# Designing a nanobody against a pentatricopeptide repeat-containing protein

The target is a pentatricopeptide repeat-containing protein from Mesangiospermae, possibly a single domain of it.

Target sequence: MGMKVLKYMVENGLPPLEECVNMLVLKMKDDRLPEACKLAEEMIDQGIKLNSATLTKLKQSLQKINKVEIHDHLLRKWKASMMKDK

Starting nanobody, numbered sequentially along the chain: QVQLQESGGGLVQAGGSLRLSCAASGSTSRIFIMGWYRQAPGKQRELVAHSLFTVYMTYADSVKGRFTISRDNAKNTVYLQMNSLKPEDTAVYYCNALRLLRDGSVLGYWGQGTQVTVSS

Modelled complex:
Amino acid sequence: MGMKVLKYMVENGLPPLEECVNMLVLKMKDDRLPEACKLAEEMIDQGIKLNSATLTKLKQSLQKINKVEIHDHLLRKWKASMMKDK
Amino acid sequence: QVQLQESGGGLVQAGGSLRLSCAASGSTSRIFIMGWYRQAPGKQRELVAHSLFTVYMTYADSVKGRFTISRDNAKNTVYLQMNSLKPEDTAVYYCNALRLLRDGSVLGYWGQGTQVTVSS
């Protein structure tokens, strides 16, 4: 769902919504977890809003493969990005 | 404002390879998509490939397996490696970038284009 919508928007020059990119992370976490984490990190670095719920779902997937330190890294970056907005 | 500068086009024999580059300069924060379109004479501009950040790549069916997009965020540069070129790949190739503004709107930017000609 999110992948097809994003492809359509890009192909037709329509803006992807932050919601669509968050949904893409959530879809990717199930079978492309390293790429999902990298996408989340690039969203944070570029100031594109990563939802706390999305980050929580990534944590759950990372715990299943005993890689929660990747989540801890993303969480620190995410918190730092939220502090800049205050 | 974002300025896009393409390079790497030229004349090549069928079966050959070319690598296109496009460097973005100016206000390059929040560029979430960079990619390539192409336009042959008398045809509409068509998507060739897009890269969402450095992670998710989308390709036109006609180029899958032959073309590879990659992106270097540190250089704000996108590349298109074109292998197994065919005469039907002949076109002007345009770099494209989409920037997400803070208000949620998207601005699109285009390069001047670079000619790729594939002779049989």
């Amino acid at each position: 769902m999110g992948m097809k919508v994003l492809k359509y928007m890009v192909e037709n020059g329509l803006p992807p919504l932050e919601e669509c990119v968050n949904m893409l992370v959530l879809k990717m976490k199930d079978d492309r977890l390293p790429e999902a984490c990298k996408l989340a990190e690039e969203m944070i670095d570029q100031g594109i809003k990563l939802n706390s719920a999305t980050l929580t779902k990534l944590k759950q997937s990372l715990q299943k493969i005993n890689k929660v330190e990747i989540h801890d890294h993303l969480l620190r970056k995410w918190k730092a990005s939220m502090m800049k907005d205050k | 404002q974002v300025q896009l500068q393409e390079s790497g086009g030229g004349l090549v024999q069928a079966g050959g390879s070319l690598r296109l580059s496009c460097a973005a300069s100016g206000s390059t924060s929040r560029i979430f998509i960079m990619g390539w379109y192409r336009q042959a004479p008398g045809k509409q501009r068509e998507l060739v490939a897009h890269s969402l950040f450095t992670v998710y790549m989308t390709y036109a069916d006609s180029v899958k397996g032959r073309f590879t997009i990659s992106r270097d965020n540190a250089k704000n540069t996108v590349y298109l490696q074109m292998n197994s070129l065919k005469p039907e790949d002949t076109a002007v190739y345009y770099c494209n970038a989409l920037r997400l503004l803070r208000d949620g709107s998207v601005l699109g930017y285009w390069g001047q284009g670079t000619q790729v000609t594939v002779s049989s």

All structures and binding effects here are computed predictions, not experimental findings.

## Step 1: R30V and F53I

Would the R30V/F53I variant be predicted to bind less well than the starting design? Yes, far less well.

The binder's Arg30, in CDR1, hydrogen-bonds to target Gln46 and Gly47 and rests against Ile48. Its Phe53, in CDR2, lies against target Leu39, Glu42, Met43, Gln46 and Ile48. With both shortened, no reliable binding arrangement emerges, and either replacement could be responsible.

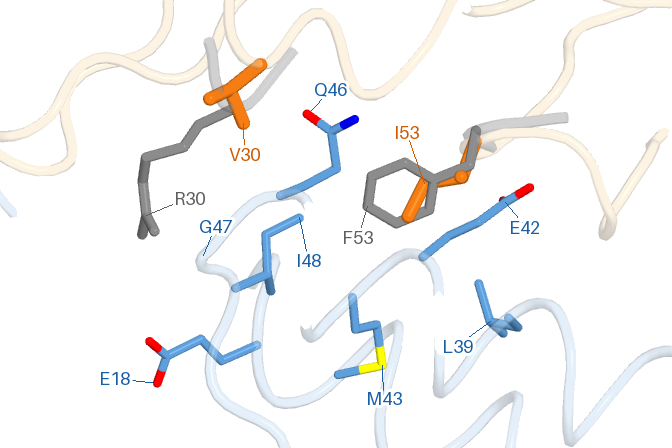
R30V and F53I near target Leu39, Met43, Gln46 and Ile48, with old side chains gray, new ones orange and target residues blue. Dashes in these pictures mark polar contacts in a single prediction; the text goes by what most predictions agree on, which may be fewer bonds.

## Step 2: F53R

Should I expect F53R to leave predicted binding intact, or change it? Change it, much for the worse.

The nanobody again cannot be placed with confidence. Arginine probably brings an unwelcome charge to target Leu39, Met43 and Ile48, a greasy patch that suits phenylalanine.

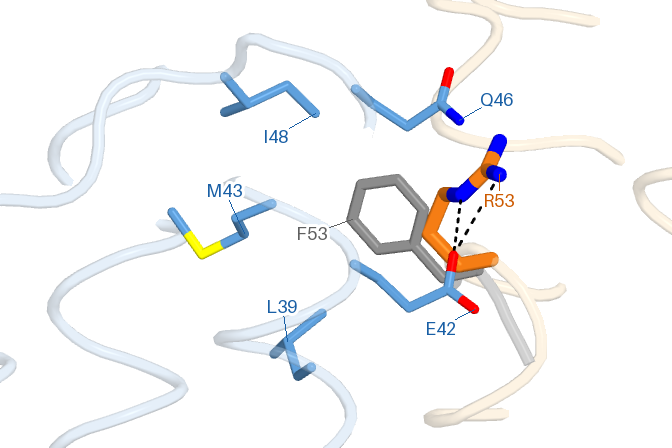
F53R beside target Leu39, Glu42, Met43 and Ile48.

## Step 3: T54P and L100V

Is the T54P/L100V variant's predicted binding stronger or weaker? Much weaker.

The binder's Thr54 hydrogen-bonds to target Glu42 through backbone and side chain, while Leu100, in CDR3, touches target Glu18 and Ile48. Proline lacks both a backbone NH and a hydroxyl, and valine has less reach than leucine. No dependable complex results, and the two effects cannot be separated.

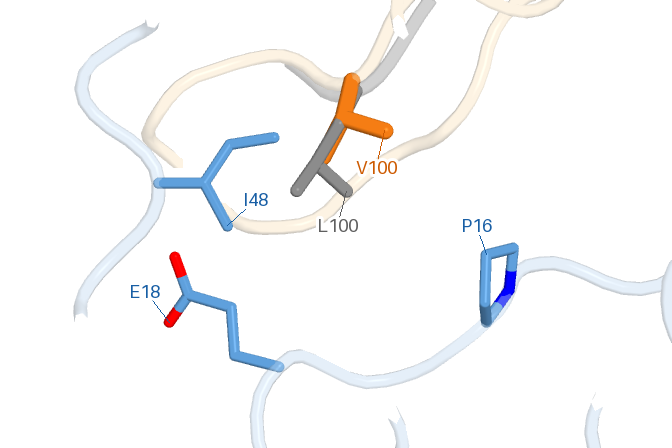
L100V laid onto the earlier design's pose, near target Pro16, Glu18 and Ile48.

## Step 4: F53D

Would the F53D variant be predicted to bind less well than the running best? Yes, by a wide margin.

Its placement on the target is uncertain. Aspartate would leave the hydrophobic patch uncovered and bring negative charge near target Glu42. Since both charges fare badly, the site likely wants a nonpolar group. The starting design remains the running best.

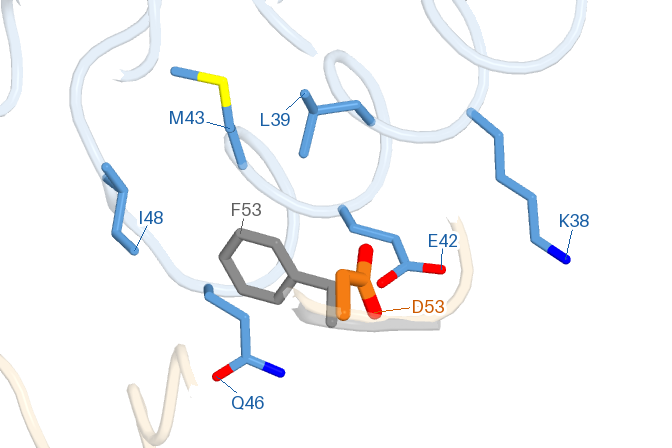
F53D laid onto the earlier design's pose, near target Leu39, Glu42, Met43 and Ile48.

## Step 5: H50W and L52W

Should I expect H50W with L52W to preserve predicted binding, or change it? Change it, for the better.

In CDR2, His50 touches only target Val10, whereas Trp50 also reaches Lys7 and Glu11. Leu52 meets target Leu6 and Leu39; Trp52 meets Leu6, Val10 and Leu24. The binder's Tyr56 also gains contact with target Leu24 and Met28. The broad rings plausibly bury more of this helical surface, though this step cannot divide the credit. Both are carried forward.

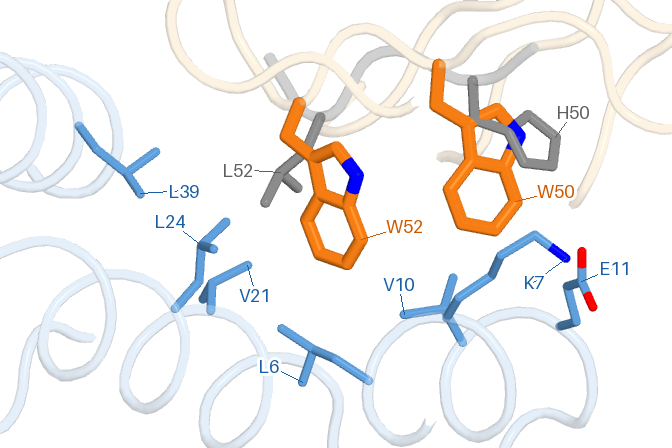
H50W and L52W beside target Leu6, Lys7, Val10, Glu11 and Leu24.

## Step 6: S29Y and L98V

Which word fits the S29Y/L98V variant's predicted binding, stronger or weaker? Weaker.

The binder's Ser29 only grazes target Gln46, while Tyr29 leans on it and hydrogen-bonds to its backbone. In CDR3, Leu98 brushes target Val10, but Val98 holds no lasting contact. An added hydrogen bond evidently does not guarantee a gain, and it is unclear which replacement costs more.

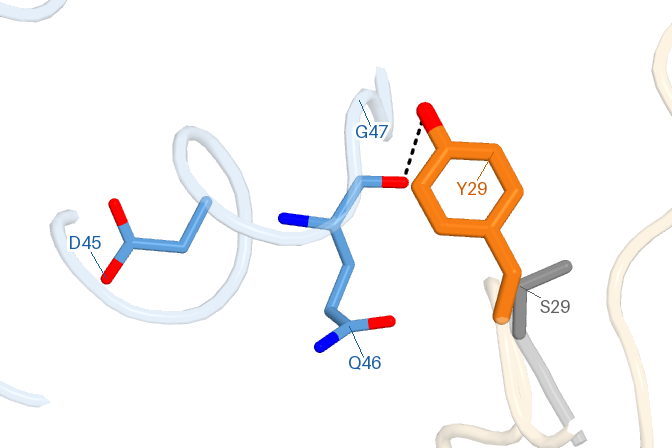
S29Y near target Asp45, Gln46 and Gly47.

## Step 7: N96E

Would the N96E variant be expected to bind less well than the running best? Yes, less well.

Neither Asn96 nor Glu96, in the binder's CDR3, touches the target consistently, so the contacts do not explain the decline.

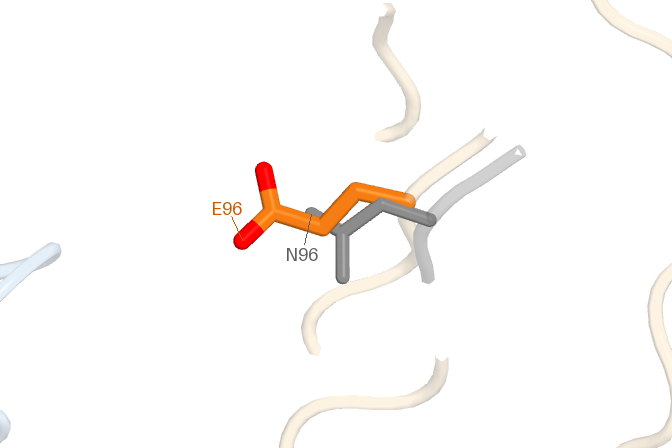
N96E, with no target residue close enough to be drawn.

## Step 8: V55A

Should I expect V55A to leave modelled binding intact, or change it? Change it, for the worse.

The binder's Val55 sits against target Glu35, Lys38 and Leu39. Ala55 loses Glu35 but gains a backbone hydrogen bond to Glu42. Further hydrogen bonds link binder Thr54 to target Lys38, and binder Arg30 to the target's Gln46 backbone. These apparently do not repay the loss of valine's nonpolar bulk.

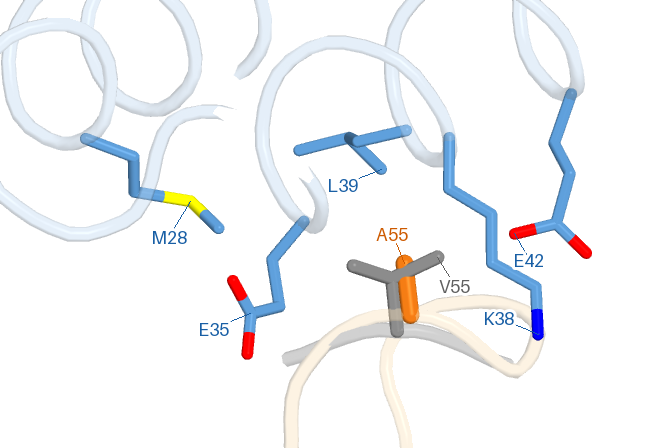
V55A beside target Glu35, Lys38, Leu39 and Glu42.

## Step 9: T54Y

Does T54Y make predicted binding stronger or weaker? Weaker.

Tyr54 hardly reaches target Glu42, and the hydrogen bonds that Thr54 makes there disappear. Binder Arg30 gains one to the target's Gln46 backbone, seemingly too little to compensate. Tyrosine keeps a hydroxyl, but probably holds it too far out.

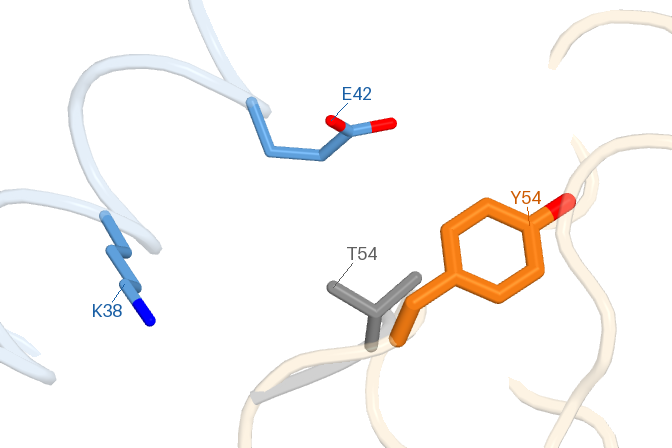
T54Y near target Lys38 and Glu42.

## Step 10: F32H

Would the F32H variant be predicted to bind less well than the running best? Yes, far less well.

Phe32, in CDR1, only skims target Val21 and Ile48, yet with histidine there the complex has no trustworthy arrangement. Such light contacts hardly explain so large a drop. The more polar ring may suit these surroundings poorly, or unsettle the loop.

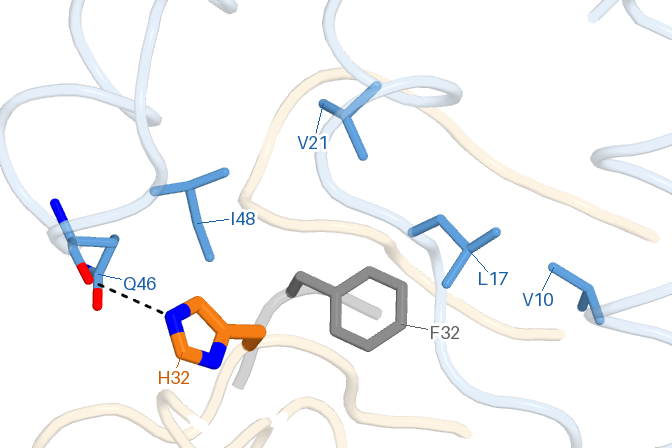
F32H near target Val10, Leu17, Val21 and Ile48.

## Step 11: I33L and N96E

Should I expect I33L with N96E to preserve predicted binding, or change it? Change it, for the better.

The nanobody shifts on the target. In CDR1, Ile33's faint contact with target Val10 gives way to Leu33 resting on Lys7. Glu96, where asparagine had no stable partner, forms a salt bridge with that lysine, although it also lies near the like-charged target Glu11.

In the framework, binder Tyr37 now hydrogen-bonds to target Lys7, and Leu47 touches target Lys4. Binder Trp50 gains target Met3 and loses Val10, while Trp52 loses target Leu24.

N96E alone is unfavorable in step 7, so Leu33 may enable the shift that gives the glutamate a partner. I33L is not tested alone. Both replacements join the running best.

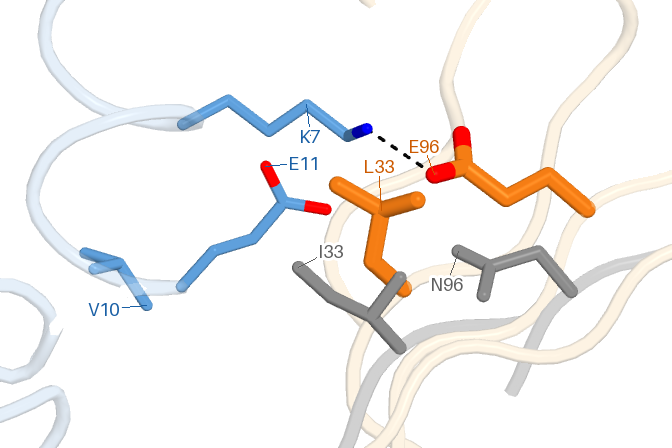
I33L and N96E beside target Lys7, Val10 and Glu11.

## Step 12: W50H and V106F

Is the W50H/V106F variant's computed binding stronger or weaker? Much weaker.

The binder's Trp50 covers target Met3, Lys4 and Lys7, and Val106, in CDR3, meets target Val10 and Glu11. The variant finds no convincing position on the target. Histidine may cover too little, phenylalanine may crowd the helix, or both.

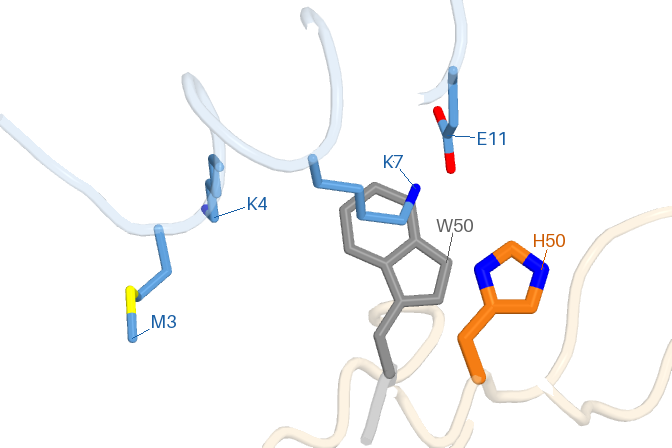
W50H near target Met3, Lys4, Lys7 and Glu11.

## Step 13: I31F and T58S

Would the I31F/T58S variant be predicted to bind less well than the running best? Yes, much less well.

The binder's Ile31 has only a glancing contact with target Gln46, as Thr58 does with target Met3. The variant cannot be placed reliably, which these contacts do not explain. Both replacements remove a branch near the backbone and might alter loop shape.

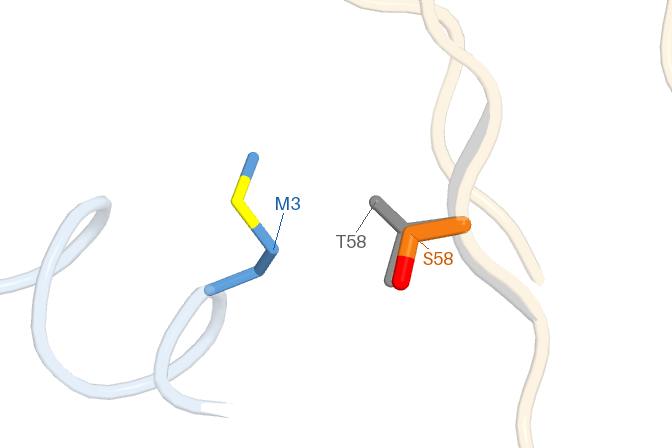
T58S laid onto the earlier design's pose, near target Met3.

## Step 14: Y56V

Should I expect Y56V to leave predicted binding intact, or change it? Change it, for the better.

The binder's Tyr56 touches target Met3, Leu24 and Met28, while Val56 keeps only Met28. Binder Val106 also loses target Val10. Lost contacts do not explain a gain, but a compact side chain may fit more easily near Trp52. Val56 is carried forward.

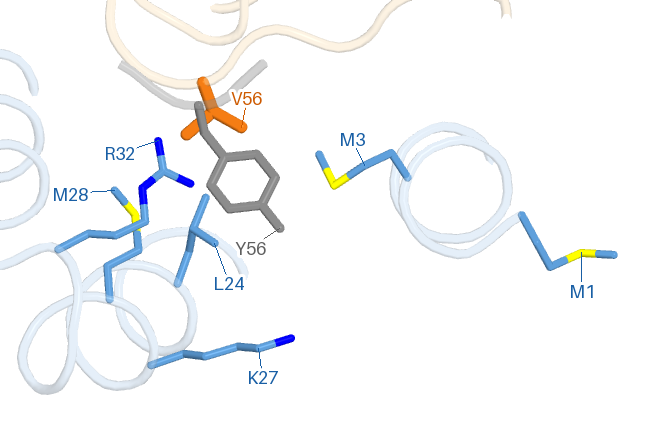
Y56V near target Met3, Leu24 and Met28.

## Step 15: T54Q

Which describes the T54Q variant's predicted binding, stronger or weaker? Weaker, by far.

Gln54 merely brushes target Lys38 and Glu42, without threonine's hydrogen bonds. Elsewhere, binder Leu33, Phe53 and Leu98 lose target Lys7, Met43 and Glu11, respectively. As with tyrosine, a longer polar side chain seems unable to reproduce threonine's close fit to Glu42.

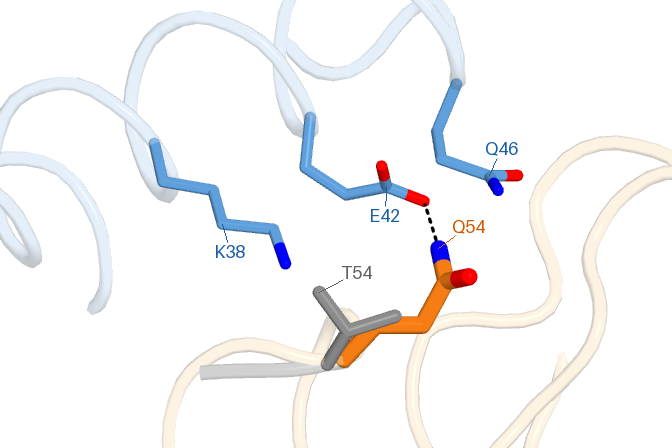
T54Q near target Lys38, Glu42 and Gln46.

## Step 16: W52L

Would the W52L variant be predicted to bind less well than the running best? Yes, far less well.

The binder's Trp52 spans target Met3, Leu6, Lys7 and Val10, but Leu52 retains only Met3. Binder Trp50, Phe53 and Leu98 also lose target Lys4, Val21 and Lys7, respectively. A new salt bridge from binder Arg30 to target Glu18 does not make up the difference, nor does added packing by Phe53 and Val56. This isolated reversal suggests that the large ring at position 52 helps seat the whole interface.

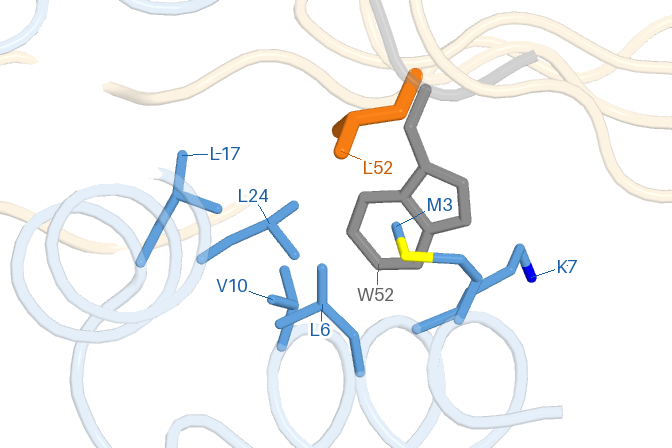
W52L beside target Met3, Leu6, Lys7 and Val10.

## The overall best design

The best design comes from step 14 and carries I33L, H50W, L52W, Y56V and N96E. It is predicted to bind far better than the start, with moderate confidence in the modelled interface.

Final sequence: QVQLQESGGGLVQAGGSLRLSCAASGSTSRIFLMGWYRQAPGKQRELVAWSWFTVVMTYADSVKGRFTISRDNAKNTVYLQMNSLKPEDTAVYYCEALRLLRDGSVLGYWGQGTQVTVSS

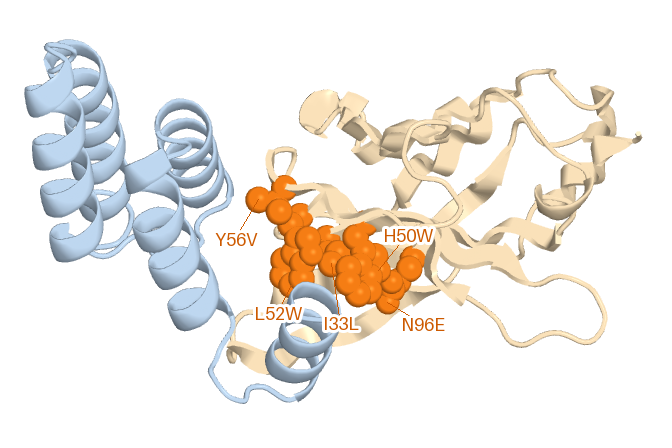
The whole final complex, with the target pale blue, the binder pale orange and side chains that differ from the start as orange spheres.

## What this target wants from a binder

The predictions favor an aromatic CDR2. Binder Trp52 covers the target helix from Met3 to Val10 alongside Trp50, whose own contribution is not isolated. Phe53 fills the patch around target Leu39, Met43 and Ile48. Next come a short hydrogen-bonding Thr54 for target Glu42, Val55 against Glu35, Lys38 and Leu39, and a compact Val56 against Met28.

Beyond CDR2, they favor keeping binder Phe32, which ends up against target Val10 and Leu17, and pairing Leu33 with Glu96 around target Lys7. Binder Arg30 and Leu100 also make contacts, but neither is tested alone.

The predictions argue against charge at binder position 53, longer side chains at 54, shrinking 52 or 55, histidine at 32, and Glu96 without Leu33.